# Nanobody mutations against archaeal large ribosomal subunit protein eL31

Target, eL31: MATKEEKEFKEIVYTIPLRDLLRTPRTSRAPKAIKLIRAYVARHRKTDPANIWIDKEVNEFIWSRGIEHPPNKVILKVSWYEGEDLVGIYLPDE

Starting nanobody, numbered sequentially along the chain: EVQLVESGGGVVQPGGSLRLSCVASRITSSTNIMAWYRQTPGNQRDWLATIWGPDITFYADSVKGRFTVSRDNAKNTVYLQMNSLRPEDTALYYCRDIRRRYWGQGTLVTVSS

The two are predicted to dock like this:
Amino acid sequence: MATKEEKEFKEIVYTIPLRDLLRTPRTSRAPKAIKLIRAYVARHRKTDPANIWIDKEVNEFIWSRGIEHPPNKVILKVSWYEGEDLVGIYLPDE
Amino acid sequence: EVQLVESGGGVVQPGGSLRLSCVASRITSSTNIMAWYRQTPGNQRDWLATIWGPDITFYADSVKGRFTVSRDNAKNTVYLQMNSLRPEDTALYYCRDIRRRYWGQGTLVTVSS
């Protein structure tokens, strides 16, 4: 039985398609990837994109790959507390 | 693997104050959802406070107004400021990385005359 006061923590894994980046100029691909990730998560979690925290390690992963060789998809862990609007996006465990 | 180390526990008189610290030992990992719990012998761990990102905090009603969770991102440290301490606050205090589900080893707080 969970305590009355502790909010329930939730996580889910998404596989986010990024193939639209193939139509994006190389210099814009990393910013576009971040925008696609944010939009995807906002739609699937039914939350305002402004409530989405993207962990710095996700940014670093995308920028290390996305300028010249963006991945076709990315696997990310999405975390939230039930009843709170904030949604966090993180690299998967290990 | 993130290791968490609590410190700052000790013996304090009722009405006193104490600040606990929790340092993440593997600071290349993001630890941006952190919480404090406490436990007395024979009981489950009780949640006290959570800090998420720079400024989102939640508190258990039993400590709201007396305890404040905060963080210093440059030091990968989370703090629990405990004011107006009472004998029933005597417990082993733990920090936890919520996403990775790691616990620290605990720091003992004793509130006694």

All structures and binding effects described here came from computation rather than measurement.

## CDR2 and the target's strands

The mutation of binder proline 54 to arginine was predicted to impair binding. This CDR2 proline had only grazed target Trp53, and the mutant could not be placed reliably on the target. With so little contact at stake, proline may have mattered more for shaping the loop.

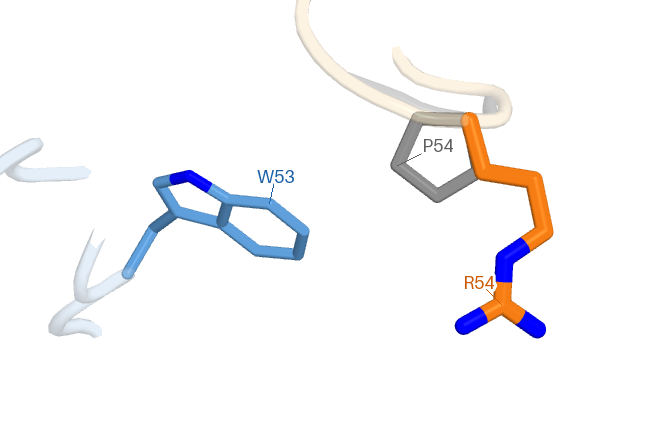
Proline 54 to arginine near target Trp53, with the old side chain in gray, the new one in orange and target residues in blue. These views use one predicted model apiece and draw its polar contacts as dashes; a bond that most other predictions lack is treated as absent in the text.

Changing binder tryptophan 52 to valine was expected to hurt badly. The tryptophan had lain against target Trp80, Tyr81, Leu86 and Val87 and formed a hydrogen bond with Tyr90. Valine, much smaller and unable to make that bond, gave no dependable model of the complex.

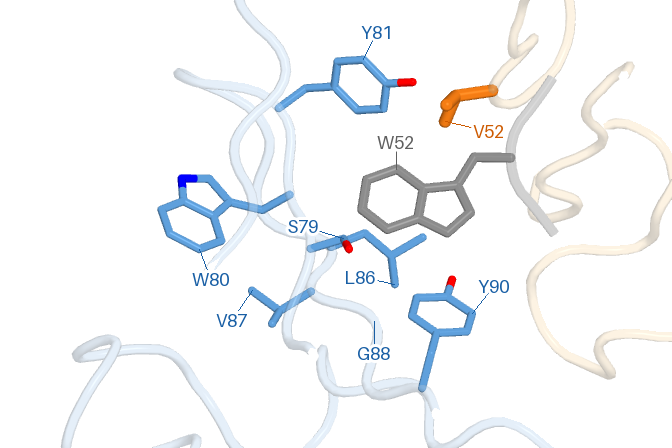
Tryptophan 52 to valine, with target Ser79 to Tyr81, Leu86 to Gly88 and Tyr90.

A second mutant at this position, tryptophan 52 to methionine, was predicted to impair binding severely. Its placement was also uncertain. Methionine is longer than valine but has neither a flat ring nor a side-chain NH, suggesting that hydrophobic reach alone was insufficient.

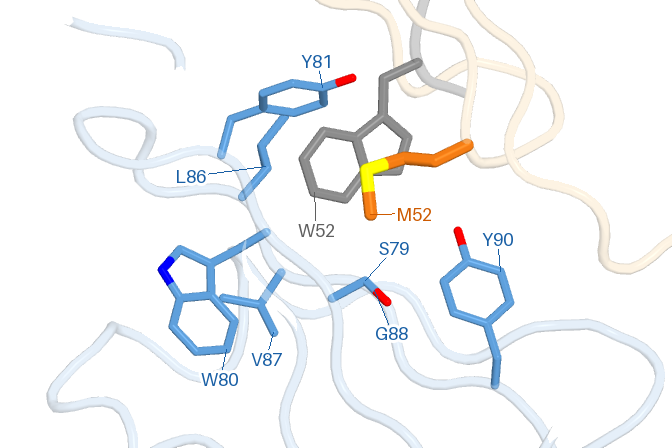
Tryptophan 52 to methionine beside target Trp80, Tyr81, Leu86, Val87 and Tyr90.

Next door, binder glycine 53 to valine was predicted to improve binding. Glycine had made no consistent contact, whereas valine rested against target Trp53. The added nonpolar contact apparently outweighed the loss of binder Asn32's hydrogen bond and packing with target Tyr90. This mutant became the current lead.

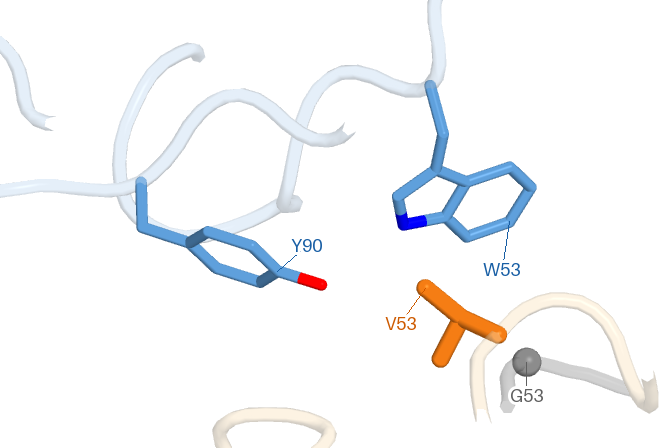
Glycine 53 to valine, with target Trp53 and Tyr90.

On that background, binder phenylalanine 58 to tryptophan was expected to help. Both rings packed against target Lys7, Tyr81 and Glu84, but tryptophan also formed a hydrogen bond with Glu84. A larger aromatic surface with a polar NH plausibly suited this partly charged patch. The current lead now carried both Val53 and Trp58.

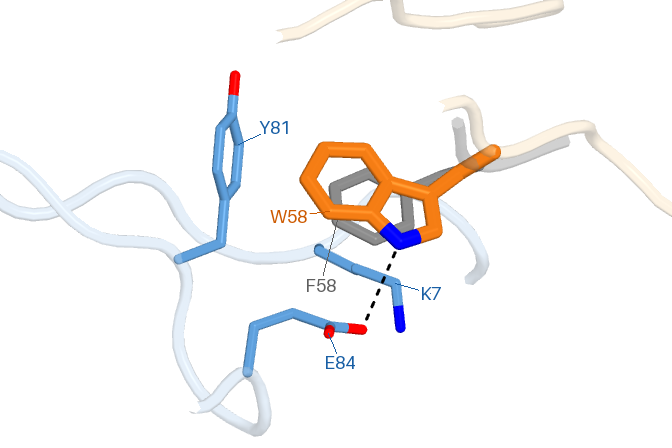
Phenylalanine 58 to tryptophan among target Lys7, Tyr81 and Glu84.

## CDR3 and CDR2 around target Phe9 and Tyr81

In CDR3, binder isoleucine 98 to proline was predicted to impair binding greatly relative to the current lead. Isoleucine had leaned on target Phe9, and no reliable complex emerged with proline. Its ring may have both shortened that reach and distorted the loop backbone.

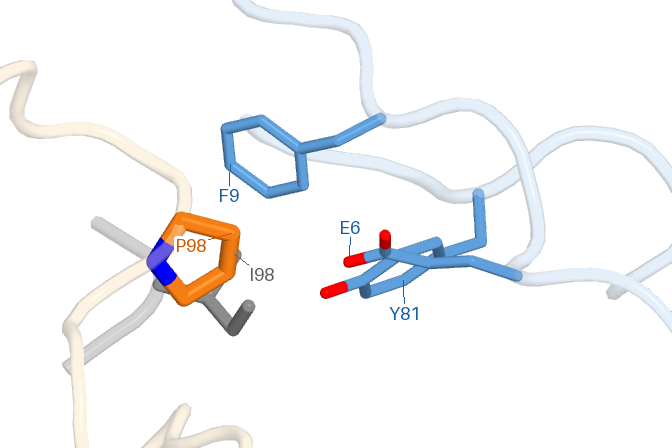
Isoleucine 98 to proline, with target Glu6, Phe9 and Tyr81.

A large loss of binding was also predicted for isoleucine 98 to asparagine. The amide formed a hydrogen bond with target Glu6, but the packing against Phe9 disappeared. The polar contact seemed a poor exchange for the hydrophobic one.

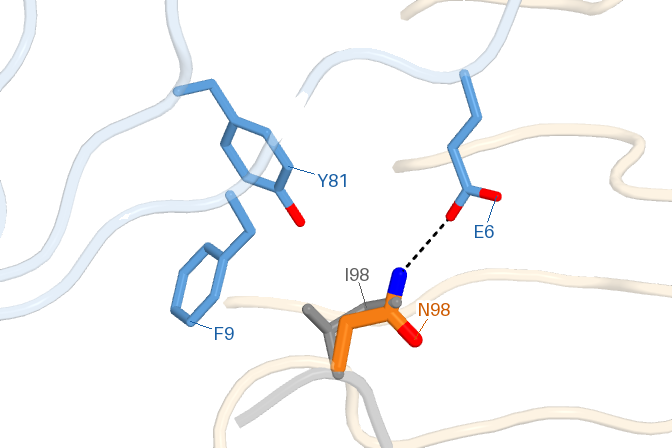
Isoleucine 98 to asparagine near target Glu6, Phe9 and Tyr81.

Back in CDR2, binder tryptophan 52 to lysine was expected to hurt considerably. In the current lead, the tryptophan kept its earlier contacts and also touched target Ser79 and Gly88. The mutant had no well-defined position on the target, perhaps because a slender, charged chain could not cover this largely nonpolar surface.

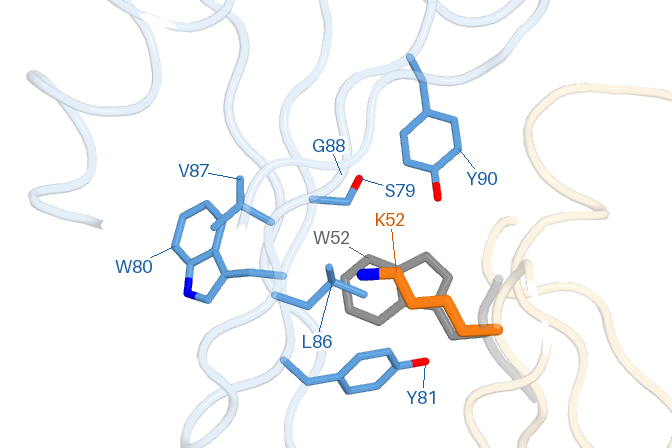
Tryptophan 52 to lysine, laid onto the earlier design's pose, with target Ser79 to Tyr81, Leu86 to Gly88 and Tyr90.

Reversing a CDR3 charge, binder arginine 99 to glutamate, was predicted to impair binding sharply. Arginine had packed against target Phe9 and Tyr90 and formed a salt bridge with Asp93. The mutant's arrangement was unresolved, but a shorter, negative side chain would probably lose packing and be repelled by Asp93.

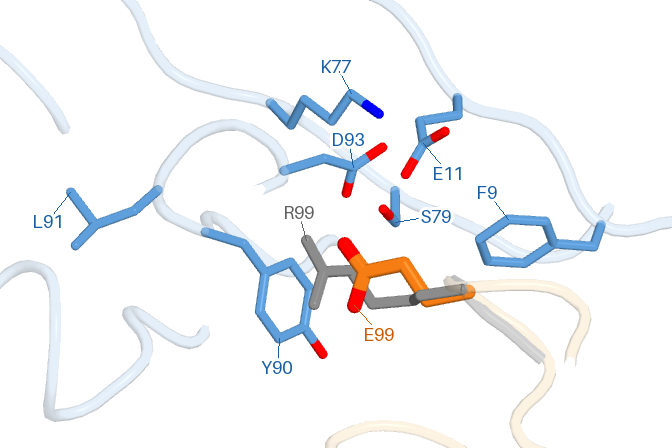
Arginine 99 to glutamate, laid onto the earlier design's pose, with target residues including Phe9, Tyr90 and Asp93.

Binder isoleucine 98 to phenylalanine was expected to hurt substantially. Although an aromatic ring could in principle replace isoleucine against target Phe9, no convincing complex resulted. Taken with proline and asparagine, this suggested that the site needed a particular size and shape as well as hydrophobicity.

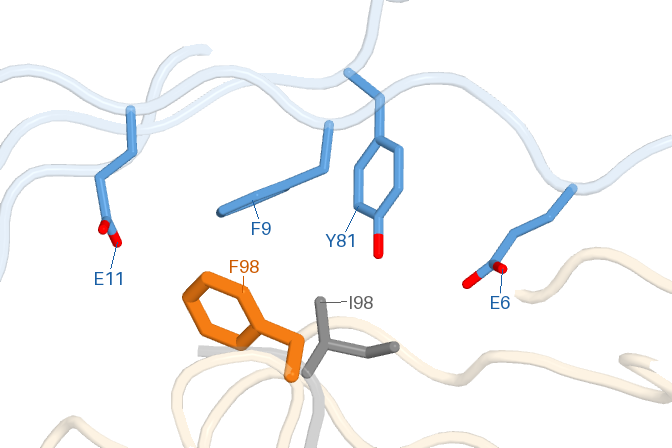
Isoleucine 98 to phenylalanine, with target Glu6, Phe9, Glu11 and Tyr81.

With binder tryptophan 52 to leucine, the prediction was again a severe impairment of binding. The mutant could not be positioned with any certainty. Like valine, methionine and lysine, leucine lacked the broad indole ring that had spanned the target's strands and bonded to Tyr90.

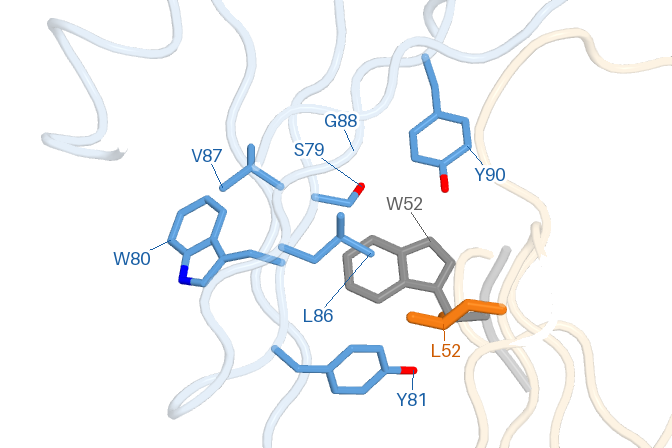
Tryptophan 52 to leucine, laid onto the earlier design's pose, beside target Trp80, Tyr81, Leu86, Val87 and Tyr90.

## CDR2 opposite target Lys7, Tyr81 and Glu84

The mutation of binder tryptophan 58 to lysine was predicted to impair binding heavily. Lysine might have paired with target Glu84, but no trustworthy arrangement was found. It probably could not replace the ring's packing against Lys7, Tyr81 and Glu84, and its charge may have been unwelcome near Lys7.

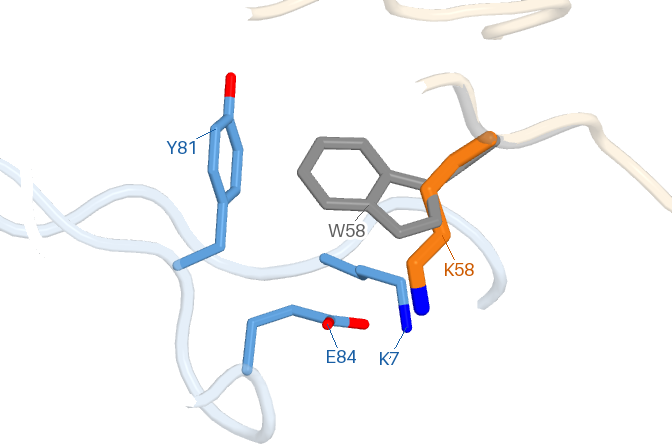
Tryptophan 58 to lysine, laid onto the earlier design's pose, with target Lys7, Tyr81 and Glu84.

Tryptophan 58 to proline was likewise expected to hurt a great deal. The complex was again poorly defined. Proline offered neither the aromatic surface shared by phenylalanine and tryptophan nor a donor for target Glu84, and it may have strained the binder's backbone.

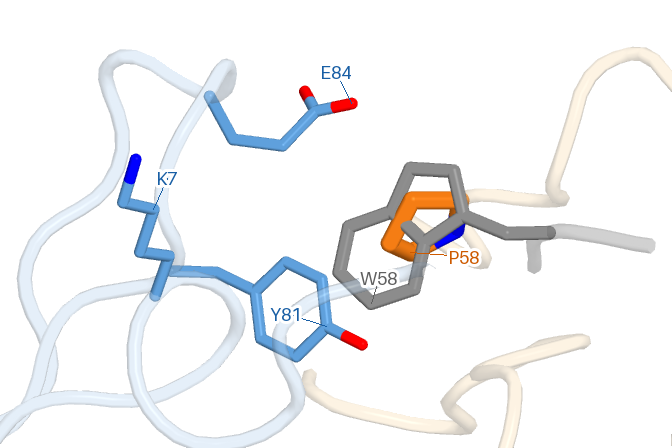
Tryptophan 58 to proline near target Lys7, Tyr81 and Glu84.

## CDR3 and CDR1 at target Phe9

Binder arginine 99 to histidine was predicted to impair binding. Histidine retained the packing against target Phe9 and Tyr90, touched Lys77 and formed a hydrogen bond with Ser79, but lost the salt bridge with Asp93. The retained packing may explain why the predicted penalty was milder than with glutamate.

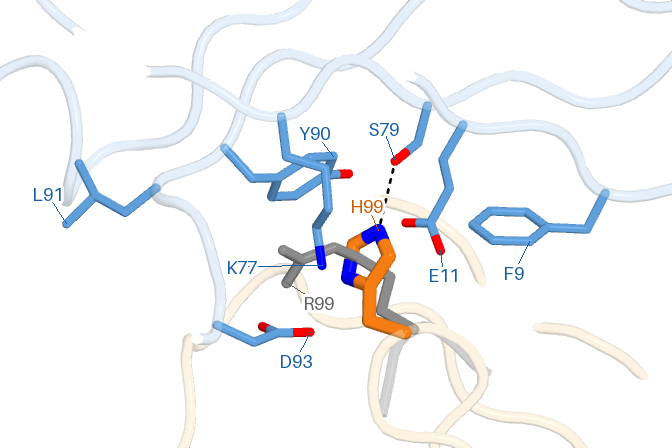
Arginine 99 to histidine, with target residues including Phe9, Lys77, Ser79, Tyr90 and Asp93.

In CDR1, binder isoleucine 33 to lysine was expected to hurt badly. Isoleucine had nestled against target Phe9 and Tyr81, and the mutant yielded no reliable complex. Burying a charge beside these aromatic rings was probably costly.

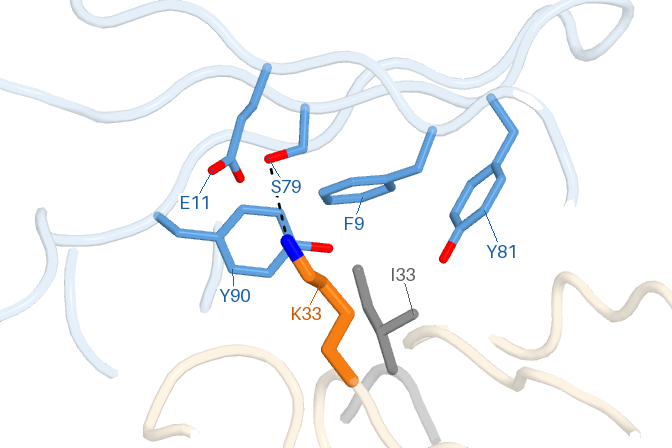
Isoleucine 33 to lysine, with target Phe9, Glu11, Ser79, Tyr81 and Tyr90.

For binder arginine 99 to serine, binding was predicted to be greatly impaired. Serine formed hydrogen bonds with target Glu11 and Lys77 but gave up Phe9, Tyr90 and Asp93. In CDR2, binder Trp52 also lost contact with target Val87, and binder Ile56 with target Leu86, suggesting a wider shift in the interface.

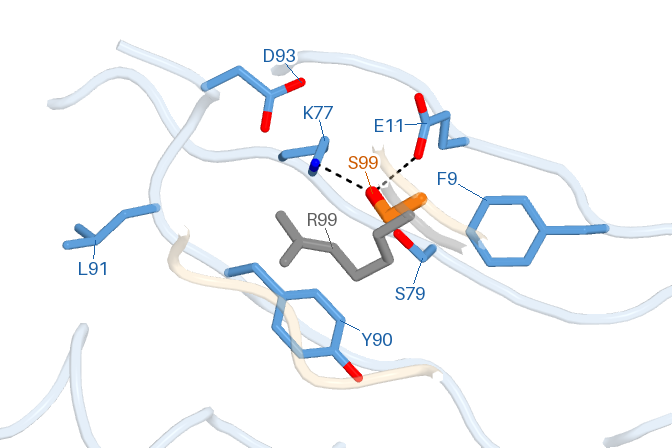
Arginine 99 to serine, with target residues including Phe9, Glu11, Lys77, Tyr90 and Asp93.

## CDR2 at target Leu86

Binder isoleucine 56 to threonine was predicted to improve binding. Isoleucine had packed against target Leu86, whereas the smaller, more polar threonine only brushed it. The contacts did not explain the gain. This mutant became the current lead.

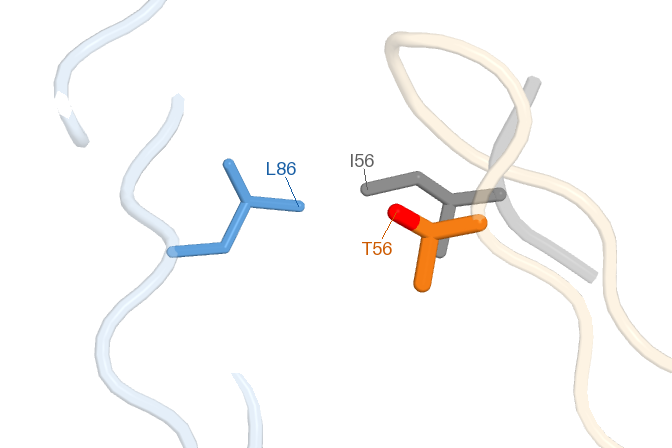
Isoleucine 56 to threonine beside target Leu86.

## The resulting interface

The best design overall combined glycine 53 to valine, phenylalanine 58 to tryptophan and isoleucine 56 to threonine, all in CDR2. It was predicted to bind far better than the starting nanobody, and its interface was modelled with confidence.

Final nanobody: EVQLVESGGGVVQPGGSLRLSCVASRITSSTNIMAWYRQTPGNQRDWLATIWVPDTTWYADSVKGRFTVSRDNAKNTVYLQMNSLRPEDTALYYCRDIRRRYWGQGTLVTVSS

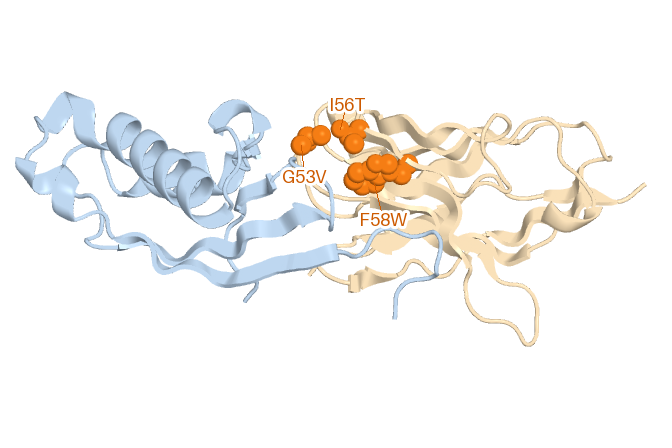
The whole final complex, with the target in pale blue, the binder in pale orange and side chains that differ from the start as orange spheres.

In this model, binder Ser29 and Thr31 formed hydrogen bonds with target Asp55, and binder Arg101 made a salt bridge with target Glu11. Binder framework residues Tyr37, Trp47 and Asp61 met target Glu5 and Glu6. None of these binder positions was varied. Binder Trp58 and Arg99 kept their packing, but their respective hydrogen bond to target Glu84 and salt bridge with target Asp93 were no longer seen, so those polar links appeared less dependable.

## What the predictions favored

The predictions favored close, shape-matched packing over the target's aromatic residues. In CDR2, this meant tryptophan at binder position 52, spanning the strands and bonding to target Tyr90, and an aromatic ring at 58, preferably tryptophan, against target Lys7, Tyr81 and Glu84. Valine at 53 and proline at 54 suited target Trp53, while threonine was preferred to isoleucine at 56. Around target Phe9, the predictions favored isoleucine at binder positions 33 and 98 and the long, positive arginine at 99.

They disfavored replacing either tryptophan with a non-aromatic residue, putting lysine at 33, 52 or 58 or arginine at 54, introducing proline at 58 or 98, enlarging 98 to phenylalanine, and shortening or reversing the charge at 99. Above all, they argued against giving up packing on target Phe9 in exchange for new hydrogen bonds.